Researcher: The target is a DUF3887 domain-containing protein: MKFLRSLLYVLLMAFVCHAGEVADKQMDKVEKFLKKSKYKEAATALLDYGLNMADEQKVVGVTQYAGYFEKFVKQHGKVLNHTKLRTRRLSKAYDETVYQINCEKSAWLIVIKEYVSPNGKSEFSELRVLTEEDVFKYYDKK

The starting minibinder is: MTLEEKLEEIKNSKGTAADKIDAIAEAAVEWILEESKKAGLPPFELPIGSPPFQYGVRIFKKFKKKILAQQ

Here is the predicted structure of the unmutated complex.
Amino acid sequence: MKFLRSLLYVLLMAFVCHAGEVADKQMDKVEKFLKKSKYKEAATALLDYGLNMADEQKVVGVTQYAGYFEKFVKQHGKVLNHTKLRTRRLSKAYDETVYQINCEKSAWLIVIKEYVSPNGKSEFSELRVLTEEDVFKYYDKK
Amino acid sequence: MTLEEKLEEIKNSKGTAADKIDAIAEAAVEWILEESKKAGLPPFELPIGSPPFQYGVRIFKKFKKKILAQQ
Repeated sequence: MKFLRSLLYVLLMAFVCHAGEVADKQMDKVEKFLKKSKYKEAATALLDYGLNMADEQKVVGVTQYAGYFEKFVKQHGKVLNHTKLRTRRLSKAYDETVYQINCEKSAWLIVIKEYVSPNGKSEFSELRVLTEEDVFKYYDKK
Repeated sequence: MTLEEKLEEIKNSKGTAADKIDAIAEAAVEWILEESKKAGLPPFELPIGSPPFQYGVRIFKKFKKKILAQQ
């Protein structure tokens, strides 16, 4: 009995970790391109996660976010690595994951919101690229 | 100057279709960011459902099609 219950917990823990694996893989790609100053490629890697964006929405989004990435790397220095700060359920169908991009001078954040449909398909809902200061402005509401 | 007027100018300029498509994407983004600022939307977001983003993408798509038709 104890062995089966322990095995069940390990399987449930593995299932939860696997559920977040796609976003983590995309962020590994984003980091690799940012280290090489390939900002359009980094933005493309990030927005490829957005499965339901039309081609023209993606082109415009990639153009916008490549500009943000270039600006932030110029301000904060060379990208060293990234850390996942948290994932939380905002509601039954919405998850939010926060990644910190660690640079030579300071850090900045990528916030991803995902819509998980009732059929289990995950879709990109919202993307934000923020400094620490902007995080206080947008998340520390009272 | 309206976004349509700006993109018409780029469509009529010299250069390859690829260069023009890049230029209208950049112009659309500039317009989206300025209109989002006027509307009080938070900076550094990709608000797919926002009116500035939807309009900017719609006009970008229209002019991309026109540029490709020039070939």

Modeller: Every structure and shift in binding described here is predicted, not measured.

Researcher: What follows from giving the binder alanine in place of Glu45, glutamate in place of Leu46 and asparagine in place of Ile48?

Modeller: Decline, predicted to be steep, with no reliable pose. In the parent sequence, loop residue Leu46 rests against target Tyr65 and pairs backbones with target Leu127. A charge probably suits that hydrophobic spot poorly, though the other changes may contribute.

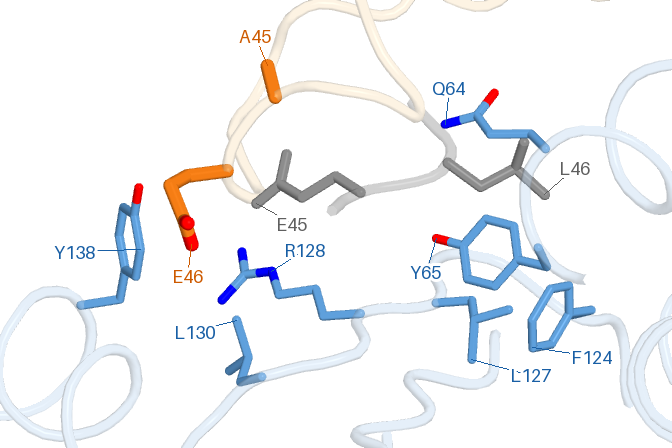
Glu46 and Ala45 overlaid on the parent pose near target Tyr65, Leu127 and Arg128, with old side chains gray, new ones orange and target residues blue. Here and below, any dashes link polar atoms that lie close in one sampled model; the discussion ignores those that don't recur across predictions.

Researcher: How does complex formation respond to tyrosine in place of Leu33, methionine in place of Pro43 and methionine in place of Lys61?

Modeller: It is predicted to be strongly disfavoured, and no convincing complex emerges. Leu33 originally meets target Gln64 and Tyr68, and Lys61 meets target Glu56. Pro43 has no steady contact but may stiffen the binding loop.

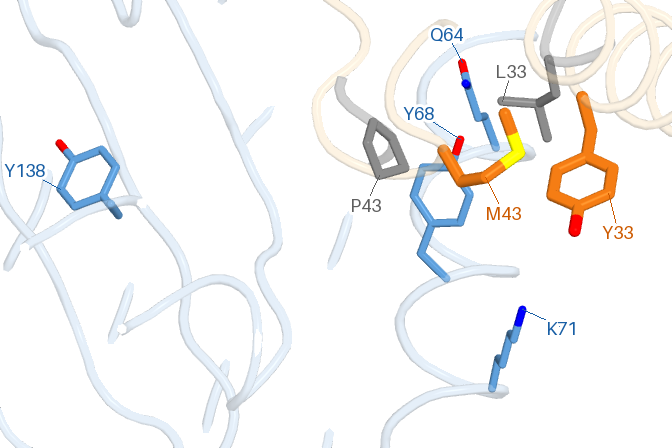
Tyr33 and Met43 near target Gln64, Tyr68 and Lys71.

Researcher: Keep or drop histidine in place of Ala25, valine in place of Glu26 and leucine in place of Phe44?

Modeller: Drop them; predicted binding falls sharply, leaving the pose uncertain. Ala25 sits against target Thr63, which Glu26 only grazes. Phe44 lies on target Tyr68 and Phe72, an aromatic patch that leucine may cover less well.

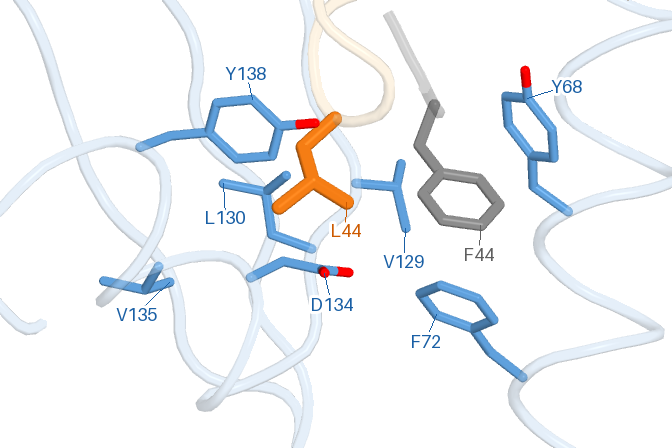
Leu44 overlaid on the parent pose near target Tyr68, Phe72 and Val129.

Researcher: Any binding benefit from isoleucine in place of Phe44 and arginine in place of Lys61?

Modeller: None; they are a large predicted liability, with no dependable pose. Arginine preserves the positive charge that faces target Glu56, so losing the Phe44 ring is the likelier cause.

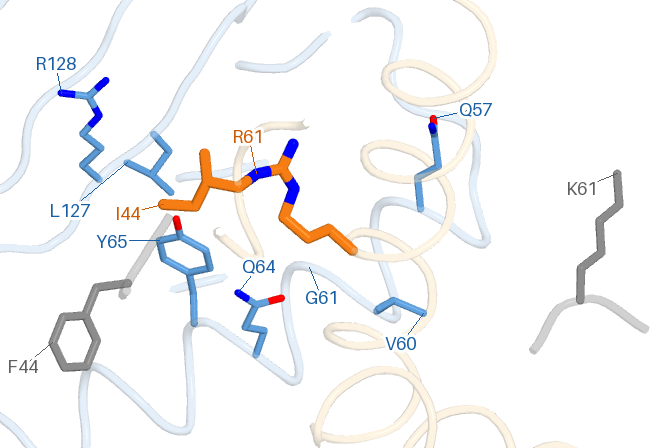
Ile44 and Arg61 overlaid on the parent pose, with target Gln57, Gln64 and Tyr65.

Researcher: A verdict on valine in place of Phe44, arginine in place of Lys61 and aspartate in place of Lys64?

Modeller: Decline, and a large one in the prediction. The binder finds no settled position. Besides losing the ring, it trades the lysine forming a salt bridge with target Glu56 for a potentially repelling acid.

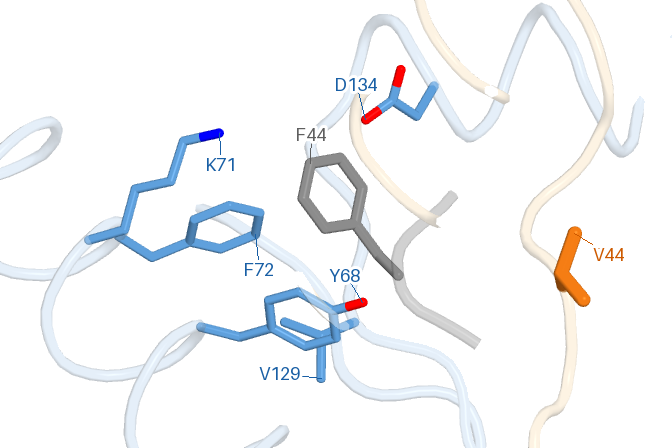
Val44 overlaid on the parent pose near target Tyr68, Lys71 and Phe72.

Researcher: Predict complex formation with glutamate in place of Asp22, serine in place of Glu45 and isoleucine in place of Pro47.

Modeller: It is predicted to be favoured, and this variant becomes the parent sequence. Asp22 hardly reaches target Lys40, whereas the longer glutamate forms a salt bridge. Ser45 gives up a bridge to target Arg128 but removes a negative charge beside target Glu126, against which Ile47 now packs. The Ser45 backbone also adds a hydrogen bond to target Tyr68. Any of these could contribute.

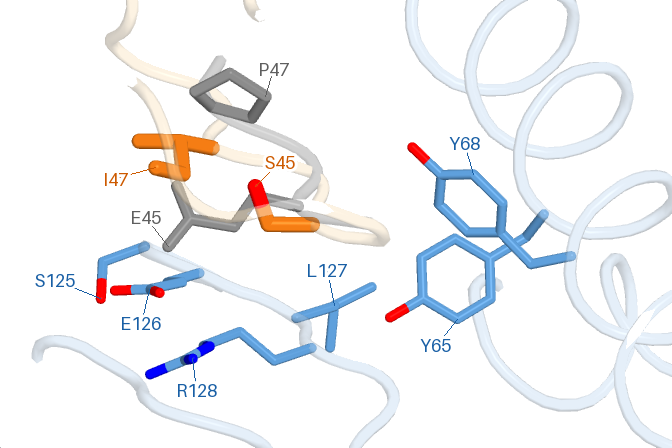
Ser45 and Ile47 near target Tyr68, Glu126 and Arg128.

Researcher: Would skipping lysine in place of Ala25, threonine in place of Ser45 and arginine in place of Lys64 mean missing a better binder?

Modeller: No, predicted binding declines. Arg64 keeps the bridge to target Glu56. Lys25 gains packing on target Val59 and Thr63 but brings like charge near target Lys40. Thr45 meets target Glu126 and Arg128 yet loses the hydrogen bond to target Tyr68. Those costs may outweigh the added packing.

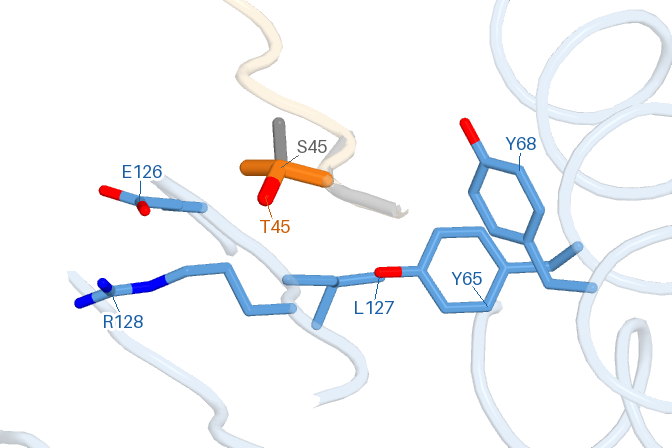
Thr45 near target Tyr68, Glu126 and Arg128.

Researcher: Does binding gain from tyrosine in place of Leu46 and leucine in place of Ile48?

Modeller: No, it is expected to suffer badly. Tyr46 loses leucine's packing on target Gly61 and Tyr65 and its backbone pairing with target Leu127, suggesting that the ring is too bulky. Leu48 still touches target Met53, but loses target Phe124 and Ser125.

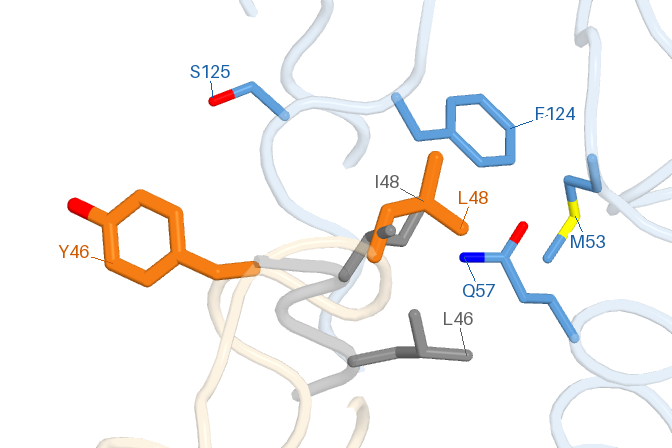
Tyr46 and Leu48 with target Met53, Phe124 and Ser125, the parent overlaid on the new pose.

Researcher: Sum up leucine in place of Phe44, aspartate in place of Ile47 and leucine in place of Phe53.

Modeller: A severe predicted decline, without a trustworthy pose. The binder loses the Phe44 ring and the Phe53 ring that lies against target Gln57, while Asp47 would put an acid beside target Glu126.

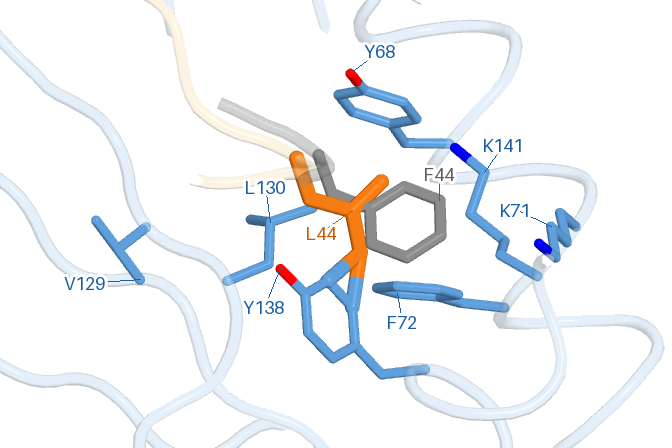
Leu44 near target Tyr68, Lys71 and Phe72.

Researcher: What happens to complex formation with tyrosine in place of Trp31 and isoleucine in place of Leu33?

Modeller: It is favoured in the prediction, so both join the parent sequence. Neither residue at 31 steadily touches the target, and Ile33 keeps target Tyr68 while losing target Gln64. The Phe44 backbone gains a hydrogen bond to target Tyr65 as Ser45 loses its bond to target Tyr68. These contacts don't clearly explain the gain.

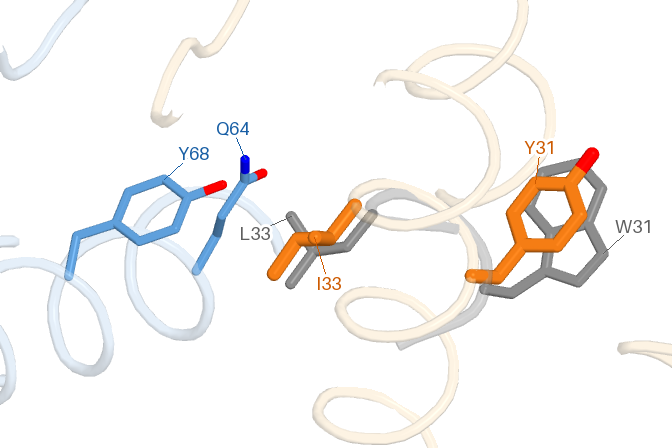
Ile33 and Tyr31 with target Gln64 and Tyr68.

Researcher: Keep or drop asparagine in place of Glu26, leucine in place of Phe44 and asparagine in place of Phe60?

Modeller: Drop them; modelled binding is far weaker, with no clear placement. Phe60 normally covers target Glu56, Val59 and Val60, a partly hydrophobic surface that probably suits asparagine poorly. Losing Phe44 could matter just as much.

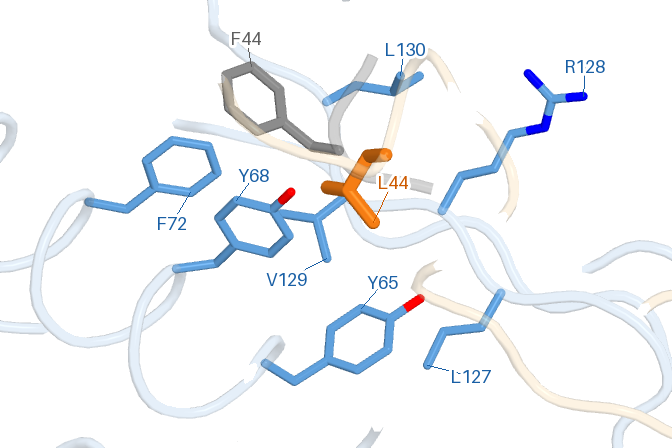
Leu44 near target Tyr65, Tyr68 and Phe72.

Researcher: Any benefit from methionine in place of Ile33, aspartate in place of Phe53 and glutamate in place of Lys64?

Modeller: None; the predicted loss is large and the pose unresolved. Aspartate removes the ring lying on target Gln57, and Glu64 reverses the charge facing target Glu56. Methionine's effect beside target Tyr68 can't be separated from these.

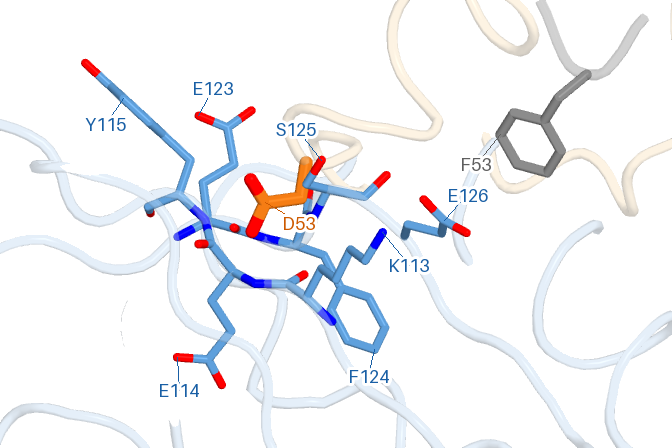
Asp53 overlaid on the parent pose, with target Phe124, Ser125 and Glu126.

Researcher: What effect comes from isoleucine in place of Glu9 and alanine in place of Lys37?

Modeller: None; predicted binding is about the same, and the parent sequence stays. That fits two helix positions with no lasting target contact before or after.

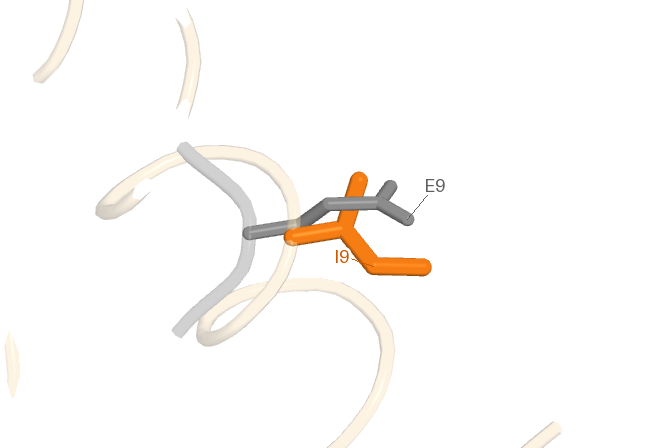
Ile9, with no target residue close enough to draw.

Researcher: Predict complex formation with serine in place of Lys14, tryptophan in place of Tyr31 and glutamate in place of Ile33.

Modeller: It is predicted to be heavily disfavoured, with no credible pose. Lys14 and Tyr31 make no steady contact, and earlier parents tolerate Trp31. Suspicion falls on Glu33, which puts a charge where isoleucine packs against target Tyr68.

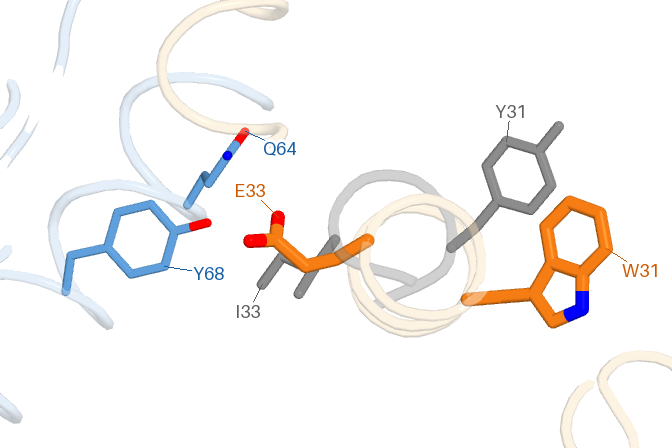
Glu33 and Trp31 overlaid on the parent pose, with target Gln64 and Tyr68.

Researcher: Would skipping valine in place of Phe60 and glutamate in place of Lys61 mean missing a better binder?

Modeller: No, binding is expected to weaken. The smaller valine reaches target Val60 but no longer target Glu56 or Val59. Glu61 still touches target Glu56, now acid against acid. Both plausibly cost something.

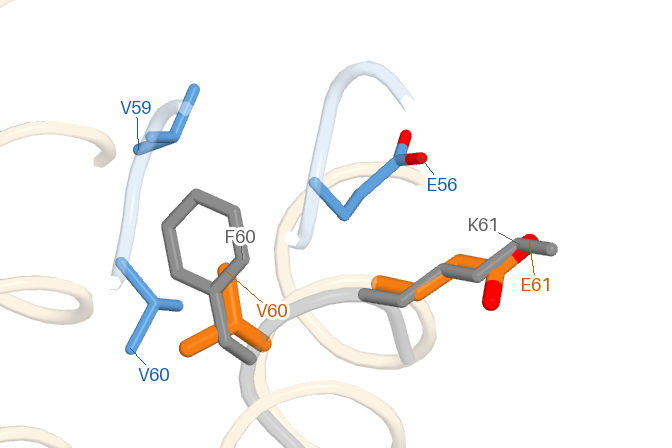
Binder Val60 and Glu61 near target Glu56, Val59 and Val60.

Researcher: Any benefit from tyrosine in place of Leu41, proline in place of Ile48 and lysine in place of Gly49?

Modeller: Yes, a predicted benefit, and all three are carried forward. Positions 41 and 49 have no steady contact either way. Pro48 gives up packing on target Met53 and Phe124 and backbone pairing with target Ser125. However, binder Leu46 gains target Leu47, and binder Phe53 gains target Gly61. Proline may hold the loop in a helpful shape, but its effect isn't isolated.

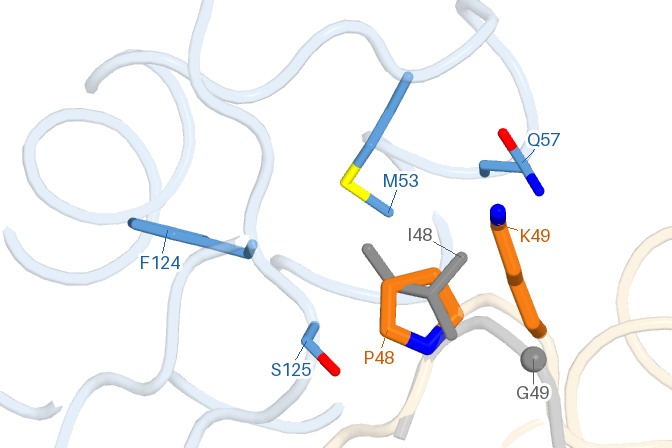
Pro48 and Lys49 near target Met53, Gln57, Phe124 and Ser125.

Researcher: Which design is best overall?

Modeller: That last variant, predicted to bind far better than the start: MTLEEKLEEIKNSKGTAADKIEAIAEAAVEYIIEESKKAGYPPFSLIPKSPPFQYGVRIFKKFKKKILAQQ

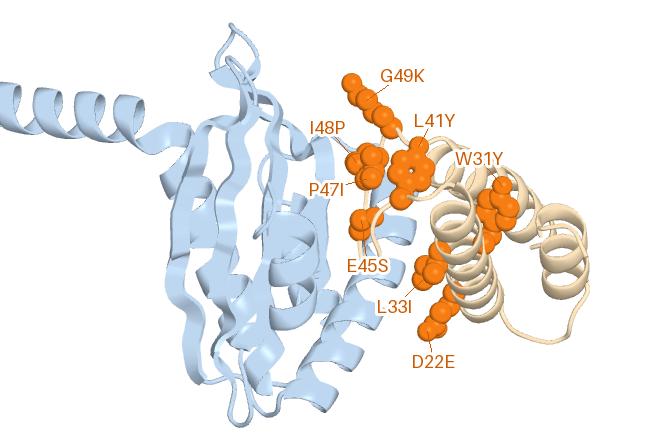
The final complex, with the target pale blue, the binder pale orange and side chains differing from the start as orange spheres.

Researcher: What does this target want from a binder?

Modeller: The predictions favour a loop pairing its backbone with target Leu127 and Val129, with aromatic Phe44 on target Tyr68 and Phe72, and aliphatic Leu46 against target Tyr65. Near target Glu126, they favour uncharged Ser45 and Ile47.

On the binder's helices, they favour small Ala25 and hydrophobic Val29 and Ile33 along target Thr63, Gln64 and Tyr68, plus Phe53, Val57 and Phe60 over the target stretch from Met53 to Gly61. Charges are best complementary, with Glu22 facing target Lys40, and Lys61 and Lys64 facing target Glu56.

They disfavour variants that remove the binder's interface phenylalanines, put a charge at 33 or 46, enlarge 46, or set like charges together. Since every variant combines changes, each single-position preference remains an inference.